The starting design is an 89-residue minibinder that lays two helices and three strands against Ech hydrogenase subunit D from Sporobacter termitidis.

Target: MQTETVETGGLYARVAVLASWGYRLVQISCTKTDSGMELTYSFEKDYEILHLRTYWTEDGTIPSIQALYWCAFIYENEIAELFGVTVADMAVDFKGQLYKTARPSPFGAGITIQEA

Starting binder: MSEKYKYLLELLDELEKLAEKVLKAYLAGNKKEKRKYMVEDLKVRNEYIRVAADLFGGKSYLINPKPDGLYIEFIEDGKIVNSGYVYFE

In silico complex, binder last:
């Protein structure tokens, strides 16, 4: 299992290479950091898992990968809506209406997550 | 290839089918079907995430829909380490 850290400016190009090599998108995960969010894009080919990791801050943007992996629309809309990540150029954009939560970005960078 | 890895790939196939149904319902303006398929997607995705966490570890989250909101469980290396709740509008 390999994890490769990329800057957000290089993310789309790196994902395009993996798509051209026949990798399948497994998931996109989002985890809070001190200054924003850690995004992990997981890909699979021939029993090999590869993770691309990038770091987003509130003043930045993440390029949509829907042009390469159409099914990413669920993950991208979810992380934008729940975590407040700005995802640019989403072909399928629910505009915050995927879940319709009572408050915007309920798990965003400045929000403390309550214990259950 | 392990049986668990094969199972993971089967779940991924199902998630792609459900994503298509969500999209079609959304584009058709069918709010009831969109919600139905999103709930199904989350059930399959939660199972997928549990299997993936067992195979690869790492950080993820489970979204558990409730009648009035979403109960979210944050996972690190297969263990729930935090949770949160958000109400629907």

The binder's helices reach from target R24 and Y47 to the aromatic patch around W70, F73 and F94, while its last strand follows the target loop at K100 to F107. All structures and outcomes here are computed, not measured. Mutations always refer to the binder.

## Position 89

Binder E89 shares a backbone hydrogen bond with target K100. Would E89Q change predicted binding?

No, essentially not. Glutamine keeps that bond, which needs no particular side chain, and adds one to target T101's backbone. The design carries on unchanged.

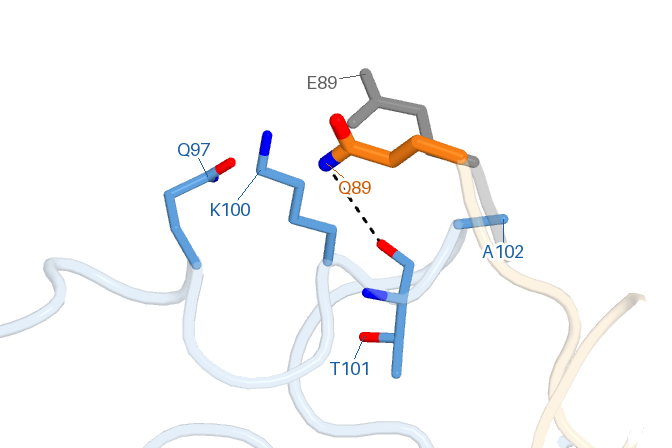
E89Q near target K100 and T101, with the old side chain gray, the new one orange and target residues blue. Each close-up shows one of several predicted models, with close polar atoms joined by dashes; only those that persist from model to model count as bonds in the text.

## Positions 1, 45, 56 and 89

Binder M1 grazes target Y47, R45 meets Y75 and forms a salt bridge with E78, F56 touches I49, and E89 bonds to K100. Does M1V+R45N+F56E+E89H sacrifice predicted strength?

Yes, heavily, and the variant cannot be placed reliably on the target. Short, neutral asparagine cannot make the salt bridge, a plausible but unisolated cause.

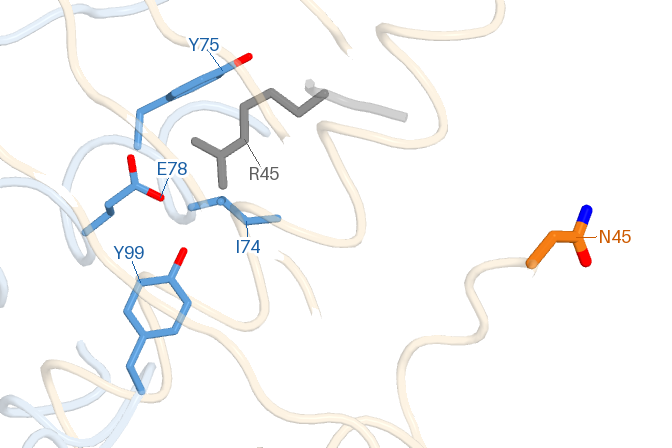
R45N, overlaid on the earlier pose, near target Y75 and E78.

## Positions 19, 23, 42 and 89

Binder A19 touches target W70, F73 and I74, L23 meets F73 and V92, L42 brushes Y99, and E89 bonds to K100. Is predicted binding impaired by A19L+L23E+L42F+E89V?

Yes, severely. F42 rests against target Y99, but E23 loses V92. A charge in this hydrophobic patch, or crowding by L19, may be responsible.

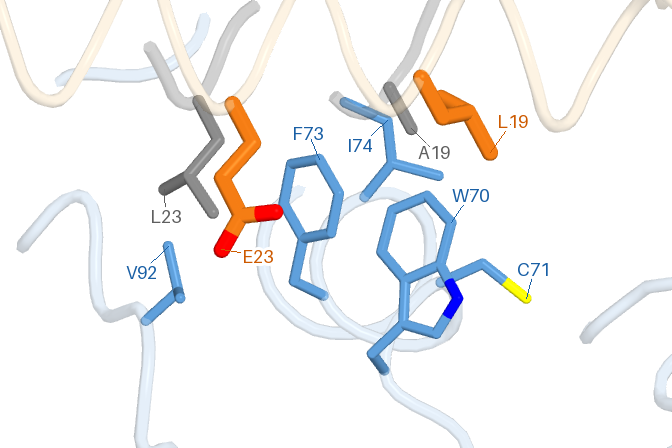
A19L and L23E near target W70, F73, I74 and V92.

## Positions 13, 16, 20 and 63

Binder D13 and E16 form salt bridges with target R24, E20 grazes W70, and I63 touches E78 and Y99. Does D13E+E16G+E20I+I63M strengthen the modelled hold?

No, it weakens greatly. I20 settles against target W70 and M63 reaches L82, but the R24 bridges vanish. Glycine may also destabilize the helix.

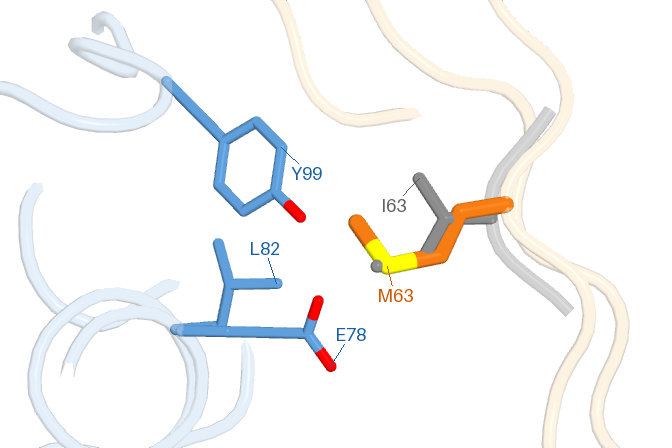
I63M near target E78, L82 and Y99.

## Position 41

Binder D41 only skims target I74. If only predicted gains are worth keeping, does D41H qualify?

It does; modelled binding rises. Histidine lies against target I74 and Y75, where a ring probably fits better than a small, charged group. This variant becomes the running best.

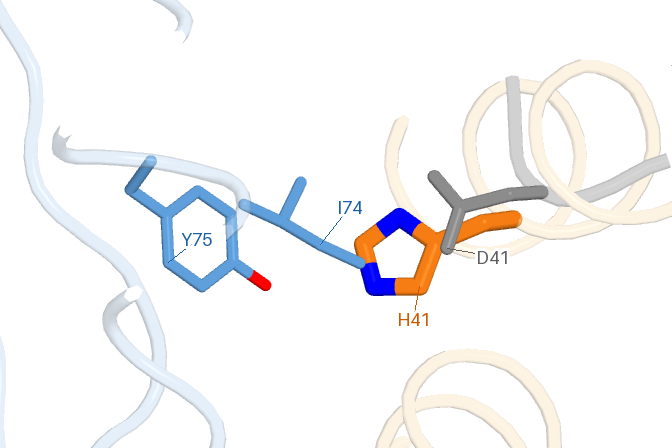
D41H near target I74 and Y75.

## Positions 52, 60, 72 and 82

Binder A52 has no steady contact, S60 hydrogen-bonds to target Q27, I72 touches F107, and N82 meets I113 and E115's backbone. Would A52H+S60D+I72L+N82E bind differently from the running best?

Yes, it is predicted to bind more strongly. H52 touches and hydrogen-bonds to target H51, and D60 bonds to both Q27 and S29, while L72 and E82 keep F107 and I113. The added polar contacts may explain the gain, though none is tested alone. Binder E16 loses its R24 bridge. This is the new running best.

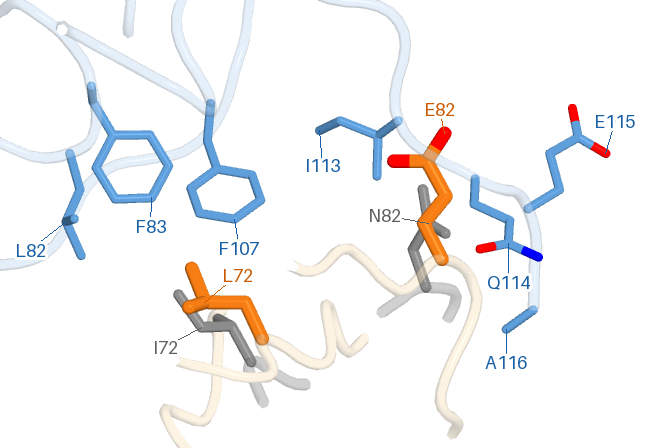
N82E and I72L near target F107, I113 and E115.

## Position 38

Binder M38 sits against target I74, L98 and Y99. Does M38L sacrifice predicted strength?

No, strength is preserved. Leucine keeps the same neighbours, suggesting that either hydrophobic side chain serves. M38 stays.

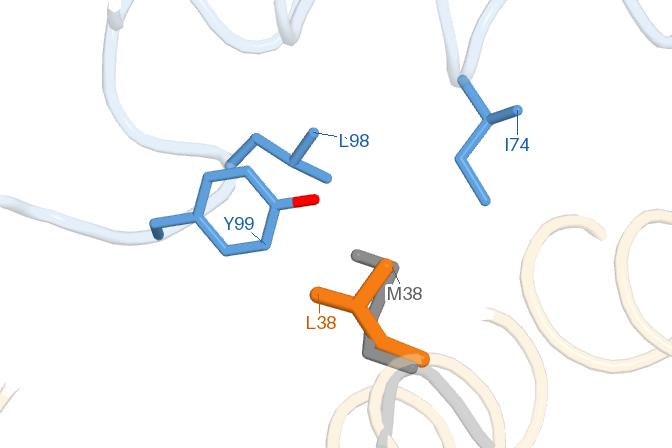
M38L near target I74, L98 and Y99.

## Positions 13, 22, 49 and 86

Binder D13 pairs with target R24, V22 touches F73 and I74, I49 grazes Q27, and V86 meets T101, P106 and F107. Is predicted binding impaired by D13Q+V22M+I49H+V86I?

Yes, badly. M22 shifts toward target F94, H49 bonds to Q27 and I86 keeps its partners, but Q13 cannot form the salt bridge. Binder H52 also loses its hydrogen bond. The lost charge pair is one suspect, and the mutations are dropped.

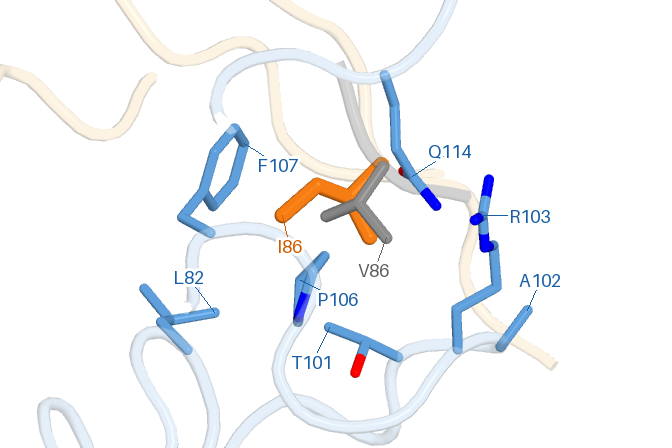
V86I near target T101, P106 and F107.

## Position 45

Binder R45 now hydrogen-bonds to target Q27 and I28's backbone, besides meeting Y75 and E78. Does R45K strengthen the modelled hold?

No, it stays roughly level. Lysine gives up the hydrogen bonds but keeps Y75 and the E78 bridge, so a long, positive side chain seems sufficient. R45 stays.

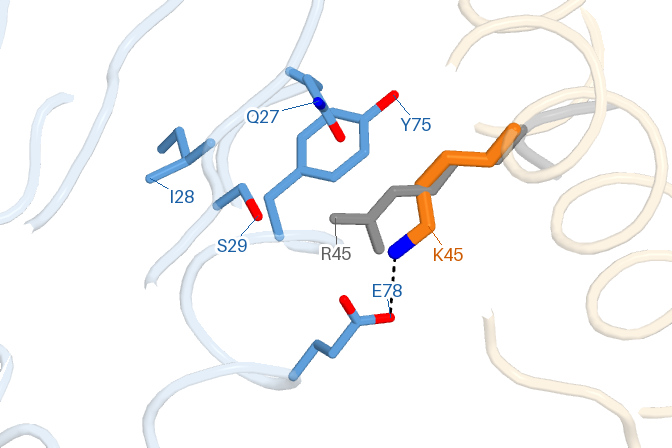
R45K near target Q27, I28, Y75 and E78.

## Positions 34, 52, 56 and 72

Binder K34 touches target F94 and bonds to L98's backbone, H52 bonds to H51, F56 now meets M1, and L72 touches F107. Does K34R+H52F+F56M+L72N qualify as a predicted gain?

It doesn't; modelled binding falls. The hydrogen bonds at 34 and 52 disappear, and polar N72 faces target F107, probably a poor match. The blame cannot be divided, and the running best stands.

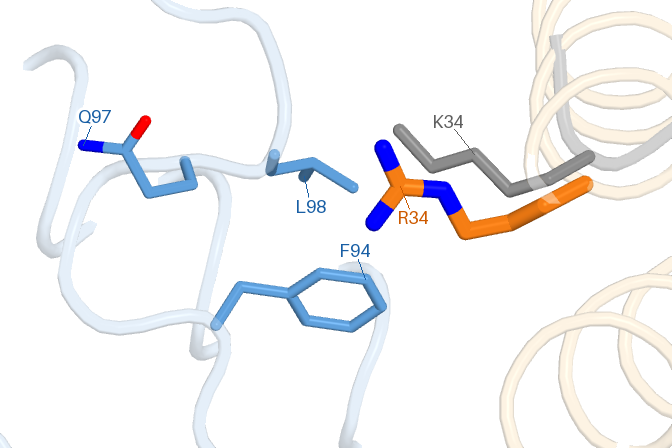
K34R near target F94, Q97 and L98.

## Position 9

Binder L9 lies against target E44 and Y47. Would L9F change predicted binding?

Essentially no. The ring also reaches target I49, but binder Y5 loses contacts with Y47 and I49, so the changes may cancel. L9 stays.

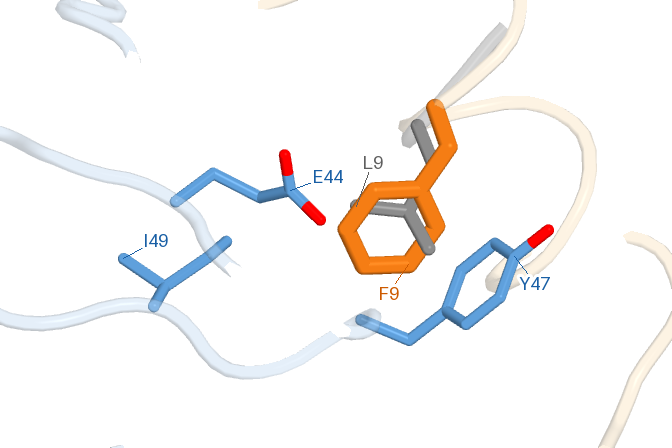
L9F near target E44, Y47 and I49.

## Positions 16, 19, 56 and 85

Binder E16 and A19 touch target W70, F56 meets M1, and Y85 skims R103 and F107. Does E16D+A19L+F56M+Y85E sacrifice predicted strength?

Yes, it does, although D16 restores a bridge to target R24. L19 reaches F73 and I74 while binder V22 and H41 lose I74, hinting that leucine crowds its neighbours. The variant is set aside.

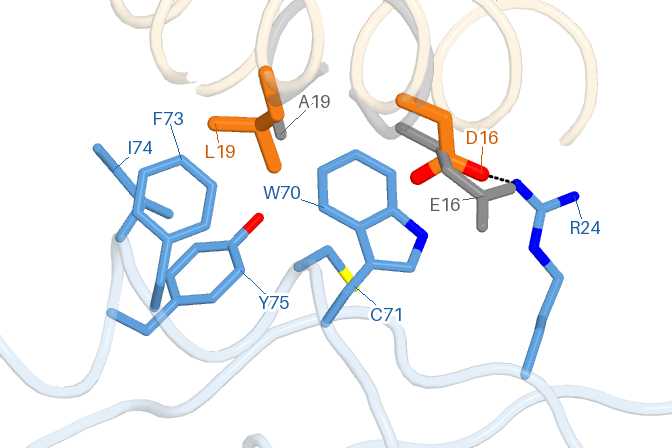
A19L and E16D near target R24, W70, F73 and I74.

## Position 22

Binder V22 rests against target F73 and I74. Is predicted binding impaired by V22T?

No, it is preserved. Threonine loses I74 but keeps F73, perhaps because it is shaped like valine. V22 stays.

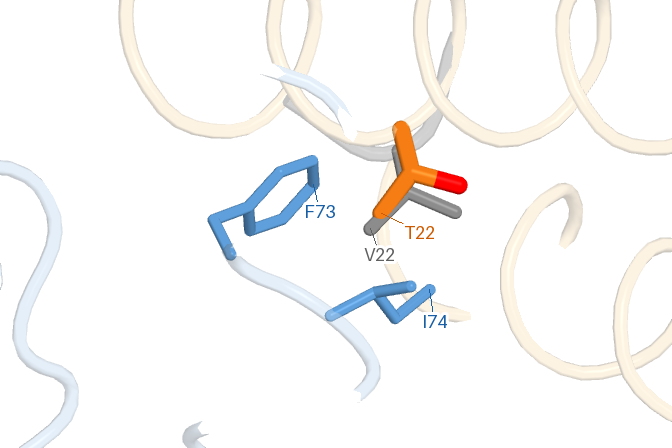
V22T near target F73 and I74.

## Position 34

Binder K34 touches target F94 and bonds to L98's backbone. Does K34Q strengthen the modelled hold?

No, it hardly moves. Glutamine drops the bond and only brushes F94, so these contacts appear dispensable, and losing that bond probably does not explain the earlier decline with K34R. K34 stays.

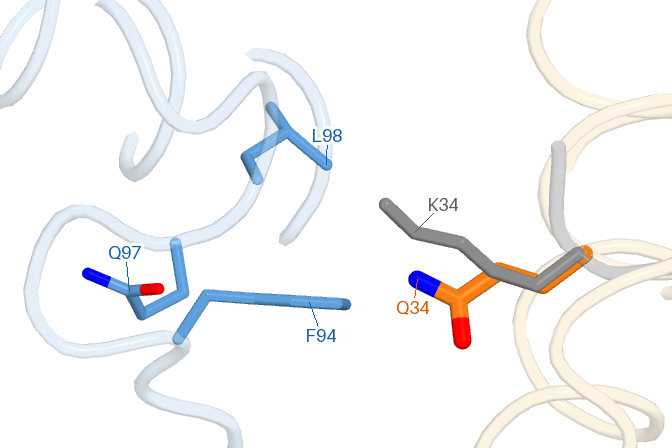
K34Q near target F94, Q97 and L98.

## Positions 12, 49, 72 and 85

Binder L12 touches target R24, V26 and E44, and L72 meets F107, while I49 grazes Q27 and Y85 skims R103 and F107. Does L12I+I49V+L72I+Y85N earn a place through better predicted binding?

It doesn't; the prediction is flat. The hydrophobic swaps keep their partners, and N85 gives up only marginal contact. Isoleucine's harmless return at 72 suggests that I72L contributed little earlier.

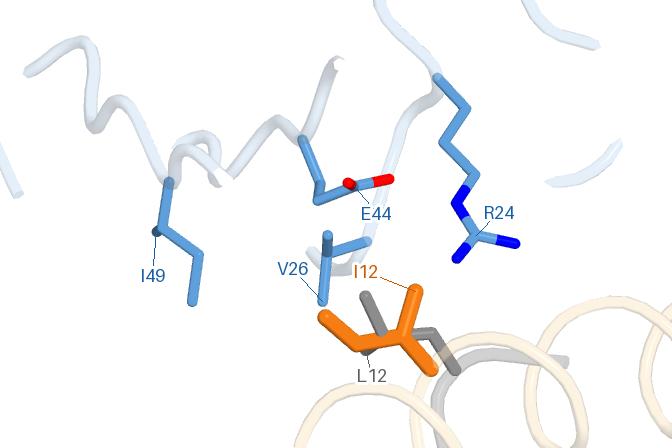
L12I near target R24, V26 and E44.

## Position 65

Binder P65 has no steady target contact. Would P65M bind differently from the running best?

Essentially not, by prediction. Methionine reaches target Y99, but the added contact brings no clear benefit. P65 stays.

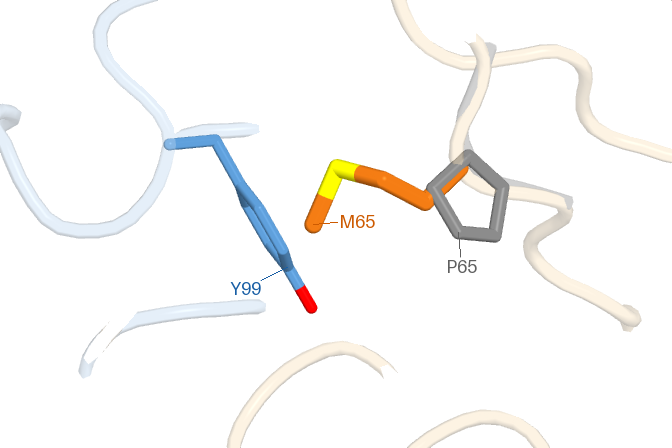
P65M near target Y99.

## What this target wants

The overall best carries D41H+A52H+S60D+I72L+N82E and is predicted to bind better than the start, with a confidently modelled interface.

Final binder: MSEKYKYLLELLDELEKLAEKVLKAYLAGNKKEKRKYMVEHLKVRNEYIRVHADLFGGKDYLINPKPDGLYLEFIEDGKIVESGYVYFE

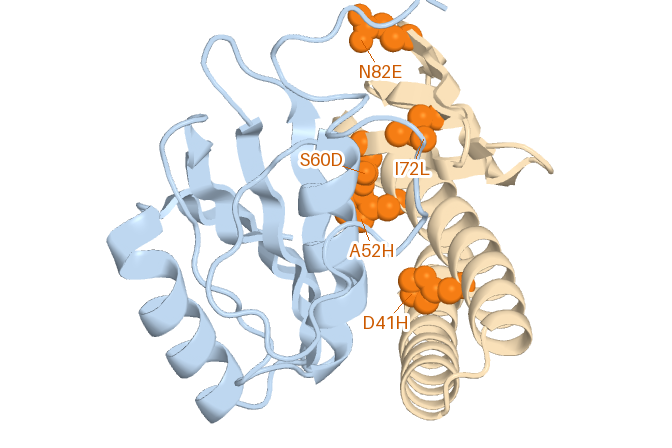
The final complex, with the target pale blue, the binder pale orange and side chains that differ from the start as orange spheres.

The predictions favor histidine at binder position 41, against target I74 and Y75, the only gain traced to one mutation. They also favor, as a group, hydrogen-bonding side chains at 52 and 60 facing target H51, Q27 and S29. Position 45 suits arginine or lysine opposite target E78, and 13 appears to suit aspartate opposite R24.

Hydrophobic binder residues carry much of the rest: L23 by target F73, methionine or leucine at 38 by L98 and Y99, and leucine or isoleucine at 72 by F107. Positions 9, 22, 34, 65 and 89 each tolerate the single substitution tried.

The predictions argue against breaking the salt bridges at 13 and 45, enlarging A19, replacing F56, or putting polar groups at 23 and 72, though each warning comes from variants with several mutations.